Designing an antibody Fv against a YbaK/aminoacyl-tRNA synthetase-associated domain

The target was a YbaK/aminoacyl-tRNA synthetase-associated domain-containing protein from the Bacteroidota/Chlorobiota group.

Target sequence: MPISEKLQKLLQEEKVKYEILPHPKAYTAQEVAHSLHTSGKQCAKAVIITVDGKYHMAVIPAHHKVNLQKIKDILKAIDIKLAKEDDLRTLFPDSELGAEPAMGNLYNMPVLIAWQLAEKEEIIFNAGSHTECIKMNYKDYEKITKPIVGDISDIPL

Starting Fv, numbered sequentially along each chain: VH: EVQLVQSGAEVKKPGESLKISCKGSGYTSTNARIGWVRQMPGEGLEWLGIILPGNSFTKYSPSFQGQVTISVDKSINTAYLHWSSLKASDTAMYFCARLDLFIDAGGNYAYALDPWGQGTLVTVSS VL: EIQMTQSPSTLSASVGDRVTITCRASQSIDDDLAWYQQKPGKAPKLLIYKASNLHSGVPSRFSASGSGTEFTLTISGLQPDDFATYYCQQVRPLLIAFGQGTKVEIK

Backbone model:
């Protein structure tokens, strides 16, 4: 089963409407957006960071790059860095690398979300594998994850 | 020192346009979250809406959707509340406030409005 | 849409009294609640964030508690400076609502 069991259980317990979107194997969120015939602006990716020694999840548009300084300013943090790849394997044992579900509450991580995603009616993110995504109402996503909404990313040059 | 300074009192006639301002200082404007609150004479606080970081995302209270426009000029760290056509019922005190992030003793995040601007009295009478 | 209801609307009290103001949410808001104090002609001031945490500089005679749908603000040993209107607020970036206010008046 490609969908994370933790994710599926949570969505069922919360009685949230969601749609599982299978797609051909894709490693980038742009490839996922293309496969699903959807805007890259709806597609989200999870970027794991450490903020003063604690893991946090930054949820940003697929085609954006996380901006650590902007997050540092929002959180009034002293030290912030990207999580190491080895850490991701330990933190997300039920997910393929790079396909981590954008629901930090499943992993006891505070969530930050880019405002570009927060203004949409729906959000799409990887469900634990490179072949399946979840699409759900943003208001339901926000209720479950309680994210800090902010300007946390940039469009790459 | 974070401060919000609002434009001065306005006396207007019905049908006129108006744009009032809220200038911030002491913080980085790229992540400012500025909300607007109305207080009609002798009444309580009413949420109008907020502009979130990135200057293109606004969220209005359903009661005020389409009646006002909230905007920001990030180059001068100033938020605006704009009416295209004022009504007598728009007579009120208008506050801006920053939706700021706080951390409790347990390390959990929370929002609250701090600081507030001093208010702008808008009087609309024929 | 969440509705916030405060009680009482007006409360008469004397200096030294213990007063309690309640705020009820139409559905659970966990502890995403703030309290504000407003004096006539002035902007509101933040008192409490996240249901129970005192903002910097707020006197310790103020306390607050609650979660879910029921919240209270208590002033122990009311002072002259405390005669004001108090507002609760459900607060998330995309969902904000004020209670109608509670005026604390001198008896």
């Amino acid at each position: 089963m490609p969908i994370s069991e933790k994710l599926q259980k949570l969505l069922q317990e919360e009685k949230v409407k969601y749609e599982i979107l299978p797609h051909p194997k894709a490693y980038t969120a742009q490839e996922v957006a293309h496969s699903l015939h959807t805007s890259g602006k709806q597609c989200a990716k999870a970027v794991i960071i450490t903020v003063d020694g604690k893991y946090h999840m930054a949820v940003i548009p697929a085609h954006h790059k996380v901006n650590l300084q902007k997050i540092k300013d929002i959180l009034k943090a002293i030290d912030i860095k990207l999580a190491k790849e080895d850490d991701l394997r330990t933190l997300f044992p039920d997910s393929e690398l790079g396909a981590e579900p954008a629901m930090g509450n499943l992993y006891n991580m505070p969530v930050l979300i880019a405002w570009q995603l927060a203004e949409k009616e729906e959000i799409i993110f990887n469900a634990g594998s490179h072949t399946e995504c979840i699409k759900m109402n943003y208001k339901d996503y926000e209720k479950i994850t309680k994210p800090i909404v902010g300007d946390i990313s940039d469009i790459p040059l | 020192e974070v401060q919000l300074v609002q434009s001065g009192a306005e006396v207007k006639k019905p049908g006129e346009s108006l744009k009032i301002s809220c200038k911030g200082s002491g913080y980085t404007s790229t992540n400012a979250r500025i909300g607007w609150v109305r207080q009609m004479p002798g009444e309580g606080l009413e949420w109008l809406g907020i502009i979130l970081p990135g200057n293109s995302f606004t969220k209005y209270s359903p009661s005020f959707q389409g009646q006002v426009t909230i905007s920001v000029d990030k180059s001068i760290n100033t938020a605006y509340l704009h009416w295209s056509s004022l009504k007598a019922s728009d007579t009120a005190m208008y506050f801006c406030a920053r939706l700021d992030l706080f951390i409790d003793a347990g390390g959990n995040y929370a929002y609250a409005l701090d600081p507030w601007g001093q208010g702008t009295l808008v009087t609309v009478s024929s | 849409e969440i509705q916030m209801t405060q009680s009482p609307s007006t409360l008469s009290a004397s200096v030294g009294d213990r007063v309690t103001i309640t705020c009820r949410a139409s559905q659970s808001i966990d502890d995403d609640l703030a309290w504000y104090q407003q004096k006539p002609g002035k902007a509101p001031k933040l008192l409490i964030y996240k249901a129970s945490n005192l903002h910097s500089g707020v006197p310790s005679r103020f306390s607050a508690s609650g979660s879910g749908t029921e919240f209270t603000l208590t002033i122990s040993g009311l002072q002259p400076d405390d005669f004001a209107t108090y507002y609760c607020q459900q607060v998330r970036p995309l969902l904000i609502a004020f209670g109608q206010g509670t005026k604390v008046e001198i008896k």

All structures and effects on binding described here were predicted by computer, not measured at the bench.

1. The first mutant carried Y109H in CDR-H3 of VH, and computed binding went down sharply relative to the starting design. VH Tyr109 had formed a hydrogen bond with the target's His56 while lying against that residue, Leu75, Pro110 and Ile148. With histidine, the Fv could not be placed reliably on the target. Histidine is also aromatic and can form hydrogen bonds, but it is shorter and more polar, so it probably could not both cover this largely nonpolar patch and reach His56. The starting design remained the incumbent, the best design so far.

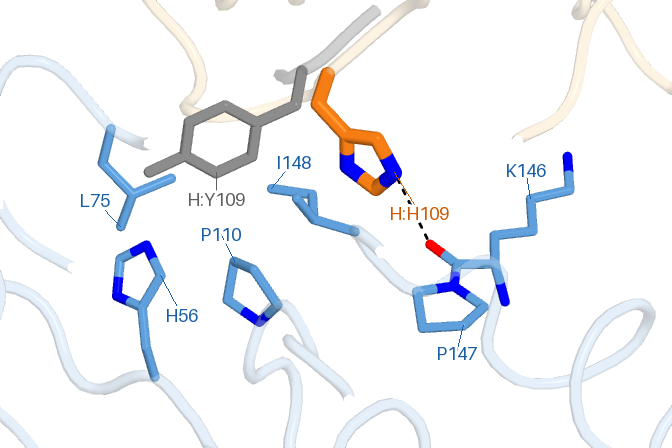
VH Y109H near target His56, Leu75, Pro110 and Ile148, with the old side chain in gray, the new one in orange and target residues in blue. Here and below, any dashes link polar atoms that lie close in one sampled model; the text goes by what most predictions agree on, which may be fewer bonds.

2. Two VH swaps, N55A in CDR-H2 and A110G in CDR-H3, together improved predicted binding. Asn55 had made no lasting contact with the target, whereas Ala55 rested against Trp115 on a target helix. A methyl group is a reasonable partner for the broad, nonpolar indole ring. VH position 110 had no consistent contact as either alanine or glycine, although glycine may have given the loop more freedom next to VH Tyr109. Neither swap was tested alone, so the credit belonged to the pair. Both were carried forward in the new incumbent.

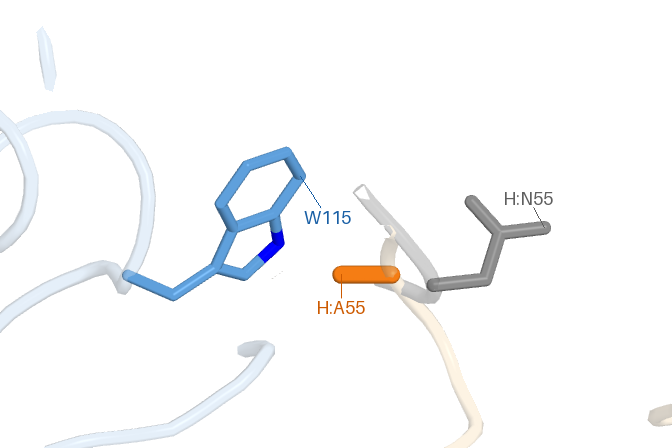
VH N55A beside target Trp115.

3. P93R, in CDR-L3 of VL, was expected to hurt binding. VL Pro93 had only grazed the target's Pro147. The arginine lay along target Glu142 and Lys143 and formed a salt bridge with Glu142, so the new contacts did not explain the loss. Proline restricts the backbone, and its removal may have cost the loop more in shape than an exposed salt bridge could repay. The incumbent kept its proline.

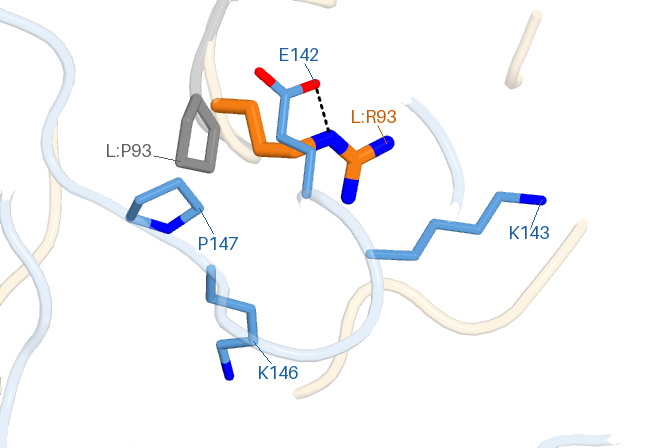
VL P93R with target Glu142, Lys143, Lys146 and Pro147.

4. With L52Y in CDR-H2 and Y109M in CDR-H3, both in VH, the modelled interface deteriorated severely. Leu52 had touched the target's Val149, and Tyr109 had held its place among target His56, Leu75, Pro110 and Ile148. The mutant gave no trustworthy binding arrangement from which to read new contacts. Methionine lacks the ring and hydroxyl of tyrosine, and a tyrosine at VH 52 may have been too bulky, but the two effects could not be separated. Neither swap was kept.

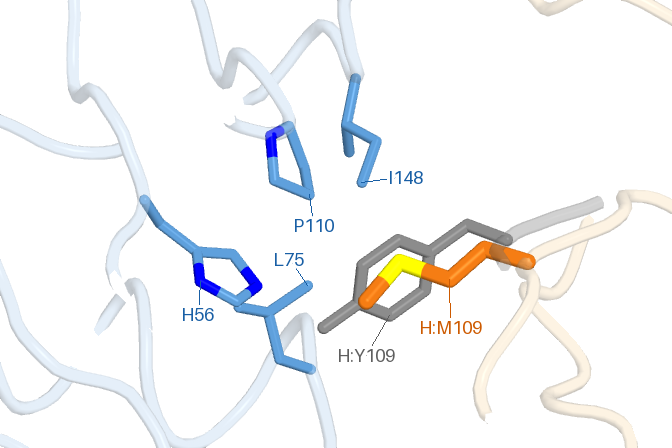
VH Y109M, laid onto the earlier design's pose, with target His56, Leu75, Pro110 and Ile148.

5. The swap R92Y in CDR-L3 of VL left predicted binding essentially unchanged. VL Arg92 had sat near the target's Lys146, putting like charges close together. Tyrosine removed that pairing, leaned against Lys146 and formed a hydrogen bond to the backbone of target Glu142. These changes looked favorable, and the contacts did not reveal why they brought no clear gain. The incumbent stood, with arginine still in place.

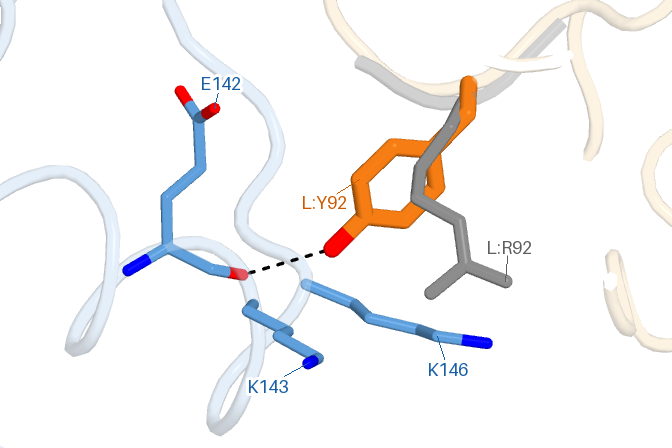
VL R92Y with target Glu142, Lys143 and Lys146.

6. VH Y109H was tried again, now alongside Ala55 and Gly110, and the mutant was expected to be a much weaker binder than the incumbent. Tyrosine had still been hydrogen-bonded to target His56 and nestled against Leu75, Pro110 and Ile148, while histidine again left the placement of the Fv uncertain. The swaps from mutant 2 had apparently done little to ease the dependence on this tyrosine, which stayed.

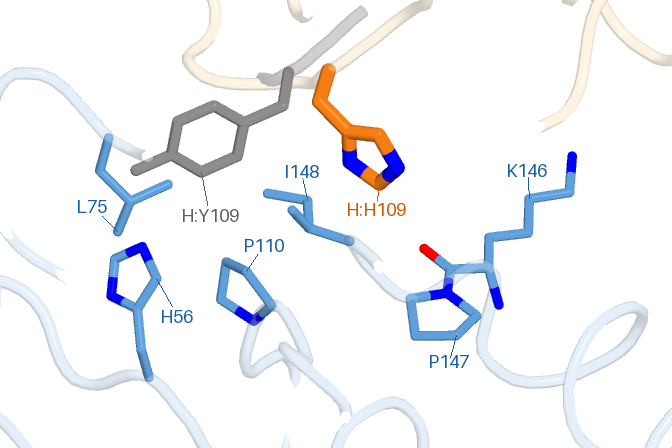
VH Y109H with target His56, Leu75, Pro110 and Ile148.

7. Computed binding went up with S29F in CDR-H1 of VH. Neither serine nor phenylalanine made a stable contact with the target, but the interface shifted elsewhere. VH Leu52 came to rest against target Trp115, while VH Asn31 lost touch with target Ile74 and VL Leu94 with target Val149. Many antibodies bury a hydrophobic residue in this part of CDR-H1, so phenylalanine may have settled the loop and adjusted its neighbors, though the contacts alone did not establish a cause. This mutant became the incumbent.

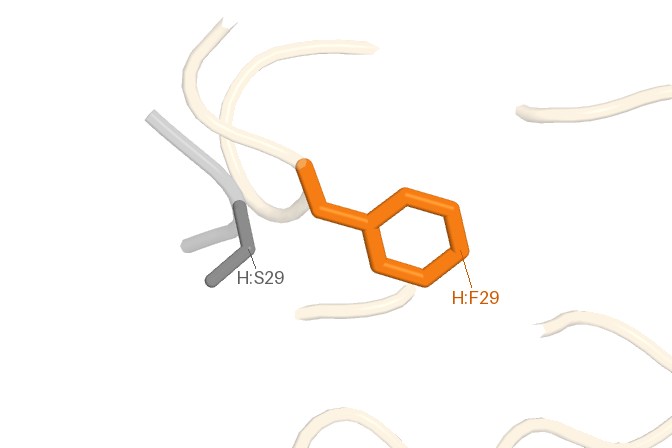
VH S29F, with no target residue close enough to be drawn.

8. The next mutant had Y109R in VH, and its predicted binding was greatly reduced. In place of tyrosine's hydrogen bond to target His56 and its fit against Leu75, Pro110 and Ile148, there was no dependable model of the complex. Arginine has length and hydrogen-bond donors, but it is flexible and charged, and it probably suited these mostly nonpolar surroundings poorly. As with histidine, the ability to form hydrogen bonds was not enough, and the swap was dropped.

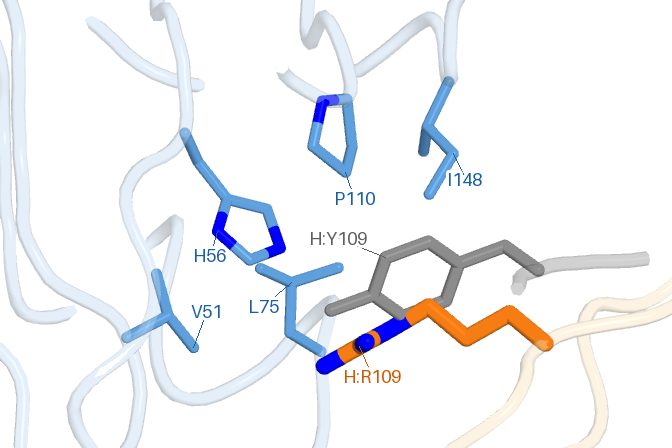
VH Y109R with target Val51, His56, Leu75, Pro110 and Ile148.

9. VL P93R returned, this time on the incumbent containing VH Phe29, and computed binding went down. Here Pro93 had no persistent target contact, and arginine only brushed the target's Lys139, Glu142 and Lys143. The swap had now lost both with and without a salt bridge, and in each case the proline had offered little direct contact. That pattern suggested a role for proline in shaping CDR-L3, although the nearby lysines may also have disfavored a positive charge. Proline was retained.

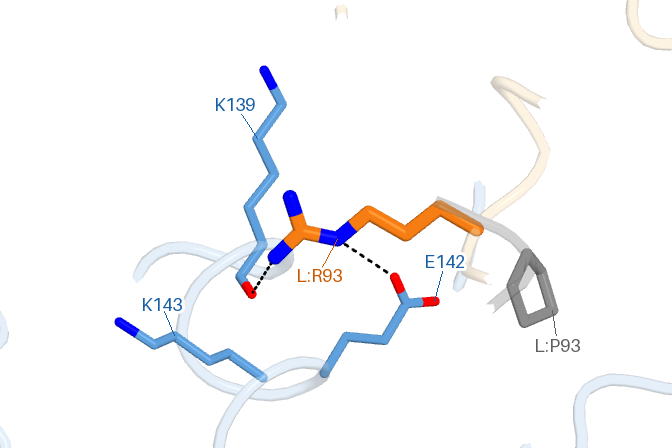
VL P93R with target Lys139, Glu142 and Lys143.

10. Combining R33Y in CDR-H1 with L101F in CDR-H3, both in VH, gave what was expected to be a weaker binder. Arg33 had scarcely reached the target's Val149, and tyrosine made fuller contact with it. Leu101 had touched target Ile148 and formed a hydrogen bond through its backbone to target Lys76. Phenylalanine lost both interactions and lay against target Ile74 and Leu75 instead. VL Asp30 also gained contact with target Lys146. The larger ring at VH 101 may have displaced CDR-H3, but the pairing left the blame uncertain. The incumbent was unchanged.

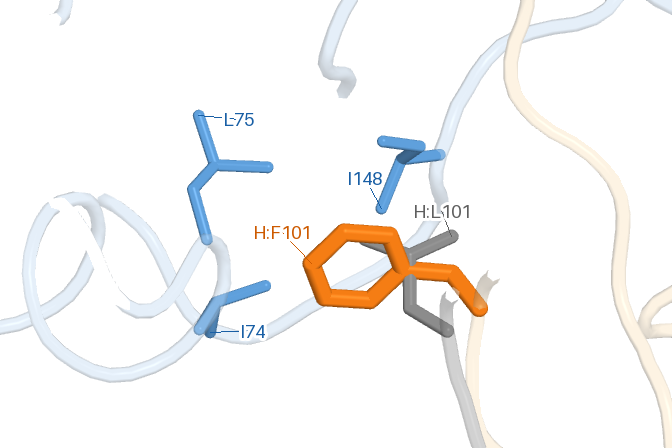
VH L101F with target Ile74, Leu75 and Ile148.

11. On its own, R33F in VH improved predicted binding. Phenylalanine sat against the target's Val149, which arginine had only skimmed, and a nonpolar ring plausibly suited the valine better than a charged side chain did. VL gained as well: Asp30 came against target Lys146, and Arg92 formed a salt bridge with target Glu142 and a hydrogen bond to the backbone of target Pro147. The result cast suspicion on L101F in mutant 10, although tyrosine's extra hydroxyl could also have mattered there. Phe33 was carried forward in the new incumbent.

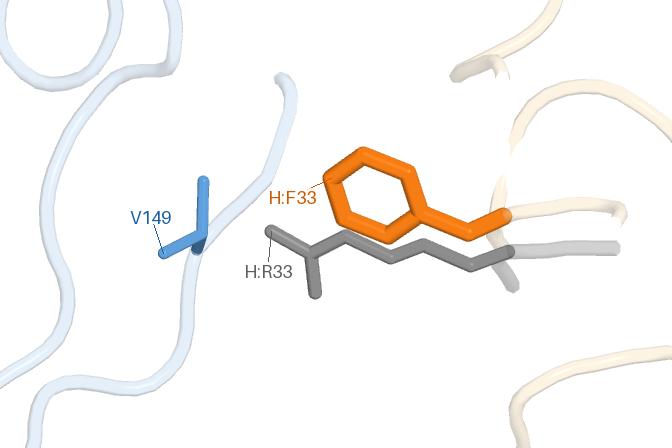
VH R33F beside target Val149.

12. The CDR-H3 swaps Y109L and Y111R in VH were together expected to hurt binding badly. Leu109 retained contact with target Ile148 but not with His56, Leu75 or Pro110. VH Tyr111 had lain against Ile148 and hydrogen-bonded to the backbone of target Val149, whereas arginine bonded to the backbone of target Lys146 and Pro147. In VL, Asp32 lost its salt bridge to Lys146, and Arg92 lost its salt bridge to Glu142 and its contact with Lys146. The new hydrogen bonds apparently could not offset such widespread losses, and both tyrosines stayed.

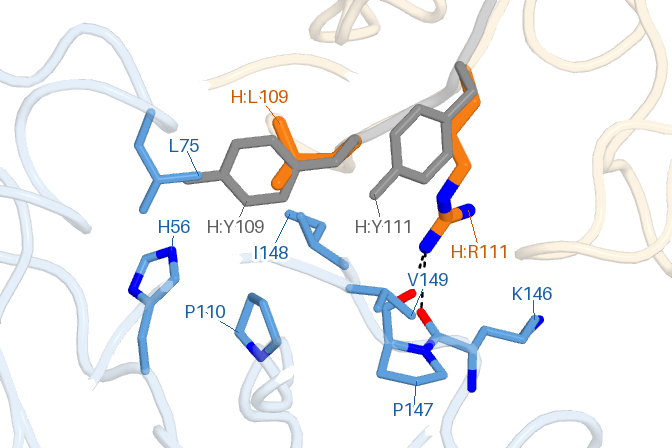
VH Y109L and Y111R with target His56, Leu75, Pro110, Lys146, Pro147, Ile148 and Val149.

13. Computed binding fell steeply when VH Y109I was paired with VL R92E. Like leucine, isoleucine reached only Ile148 among the tyrosine's partners on the target. VL Glu92 made a salt bridge with target Lys146, but it gave up arginine's hydrogen bond to the Pro147 backbone and placed a negative charge near Glu142, arginine's former salt-bridge partner. VL Asp30 also stopped resting against Lys146. Earlier results made the missing tyrosine the likelier main cause, though the charge reversal may have contributed. Both swaps were discarded.

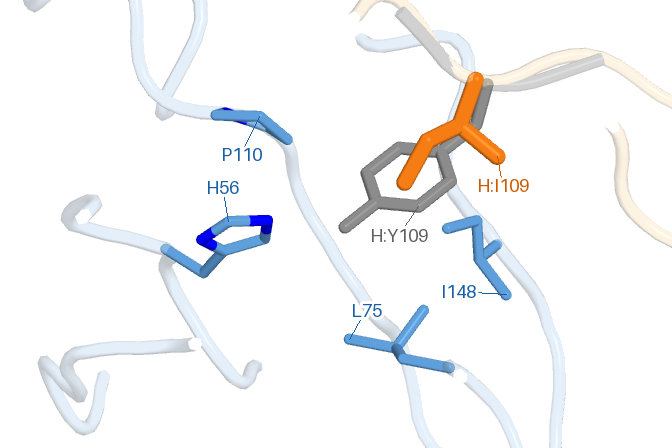
VH Y109I with target His56, Leu75, Pro110 and Ile148.

14. L95Y in CDR-L3 of VL made no appreciable difference to predicted binding. Leucine had been only just within reach of the target's Glu142, and tyrosine lay more fully against it. Covering more of a charged, probably exposed side chain seemed to offer little, and the incumbent was kept.

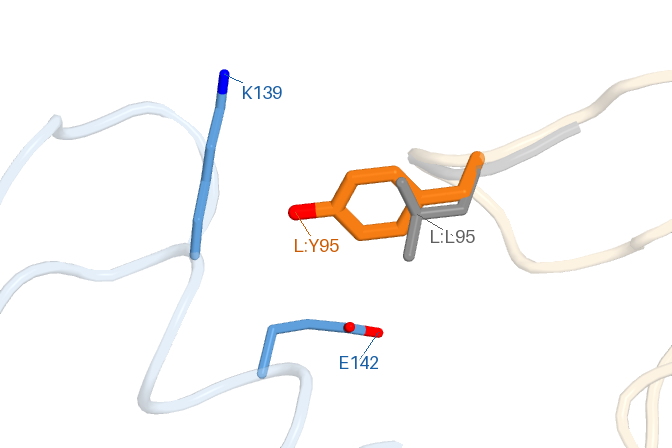
VL L95Y with target Lys139 and Glu142.

15. A mutant with A55V in CDR-H2 of VH and D30Q in CDR-L1 of VL was expected to bind about as well as the incumbent. Valine preserved alanine's contact with target Trp115 and also reached Asp151. Glutamine stayed against target Lys146 but, being neutral, lost aspartate's salt bridge. VL Arg92 additionally came to lie against target Pro147. Either both swaps mattered little or a gain cancelled a loss. Neither was carried forward.

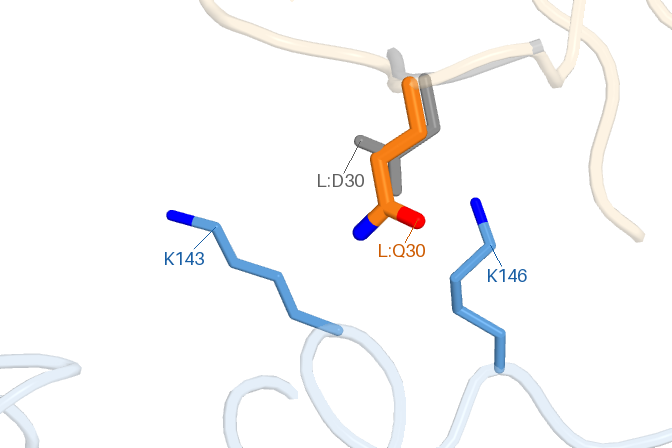
VL D30Q with target Lys143 and Lys146.

16. Predicted binding was reduced by the VH pair F33W and Y109M. Tryptophan kept phenylalanine's contact with target Val149 and added a hydrogen bond to its backbone. Methionine touched target Ile148 but missed His56, Leu75 and Pro110. Elsewhere, VL Leu94 took up contact with target Ala118 as VH Phe57 lost it, and VL Pro93 moved off Val149. The drop was milder than in the other mutants lacking Tyr109, so tryptophan may have compensated in part, but it was not tested alone. The incumbent remained.

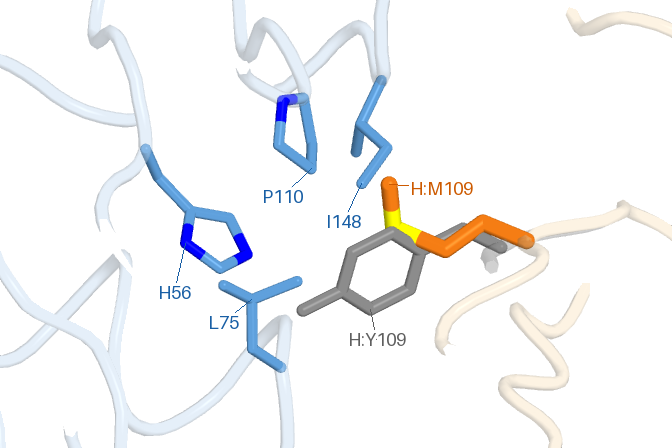
VH Y109M with target His56, Leu75, Pro110 and Ile148.

17. The modelled interface deteriorated with F57E in CDR-H2 of VH and R92Q in CDR-L3 of VL. Phe57 had spanned the target's helical residues Trp115, Ala118 and Glu119. Glutamate still touched Trp115 and Glu119, but lost Ala118 and brought its negative charge close to that of Glu119. VL Gln92 made only glancing contact with target Glu142 and Lys146, without arginine's salt bridge or backbone hydrogen bond. Either swap could have accounted for the loss, and neither was kept.

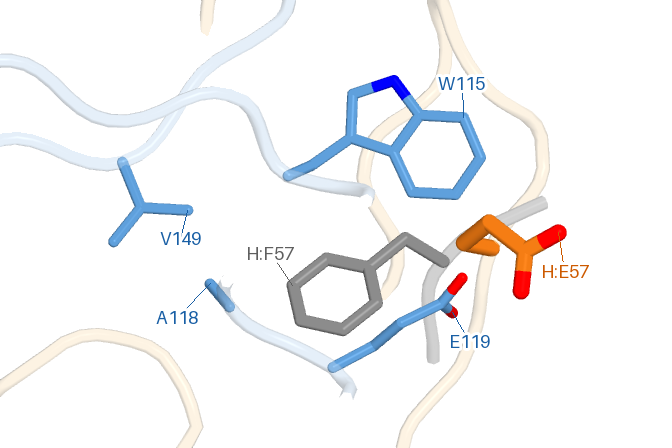
VH F57E with target Trp115, Ala118, Glu119 and Val149.

The best design overall was mutant 11, which carried S29F, R33F, N55A and A110G, all in VH. Its interface was modelled with confidence, and it was expected to be a much stronger binder than the starting Fv.

Final Fv: VH: EVQLVQSGAEVKKPGESLKISCKGSGYTFTNAFIGWVRQMPGEGLEWLGIILPGASFTKYSPSFQGQVTISVDKSINTAYLHWSSLKASDTAMYFCARLDLFIDAGGNYGYALDPWGQGTLVTVSS VL: EIQMTQSPSTLSASVGDRVTITCRASQSIDDDLAWYQQKPGKAPKLLIYKASNLHSGVPSRFSASGSGTEFTLTISGLQPDDFATYYCQQVRPLLIAFGQGTKVEIK

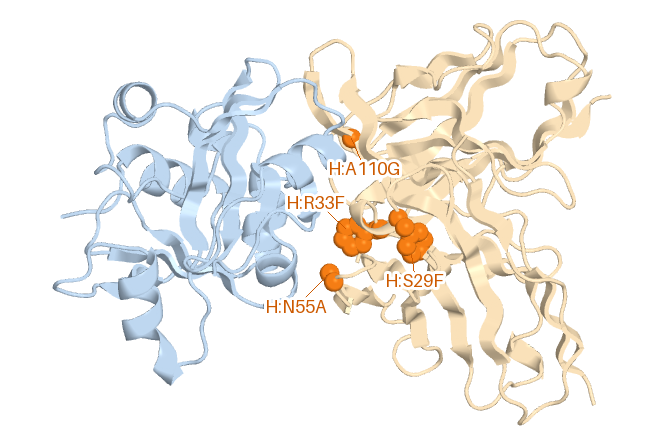
The whole final complex, with the target in pale blue, the Fv in pale orange and the side chains that differ from the start as orange spheres.

Above all, the predictions favored tyrosine at VH 109, where it covered target Leu75, Pro110 and Ile148 and hydrogen-bonded to His56. Every mutant lacking it had lower computed binding. Nearby, VH Leu101 and Tyr111 combined contact with Ile148 and hydrogen bonds to Lys76 and the Val149 backbone, respectively, while VH Asp100 formed a salt bridge with Lys76. The favored surface was otherwise largely nonpolar on the VH side, with phenylalanine at 33 against target Val149, and Leu52, a small residue at 55 and Phe57 around target Trp115. Away from the target, the predictions favored VH Phe29, along with Gly110 as tested together with Ala55.

On the VL side, the preferred design set Asp30 and Asp32 against target Lys146 and Arg92 against Glu142, and kept proline at 93. Extra contact from tyrosine at VL 92 or 95 brought no predicted gain. The predictions argued most directly against replacing VH Tyr109 or putting arginine at VL 93. More tentatively, since these swaps came in pairs, they disfavored larger rings at VH 52 and 101, arginine at VH 111, and acidic side chains facing target Glu119 or Glu142.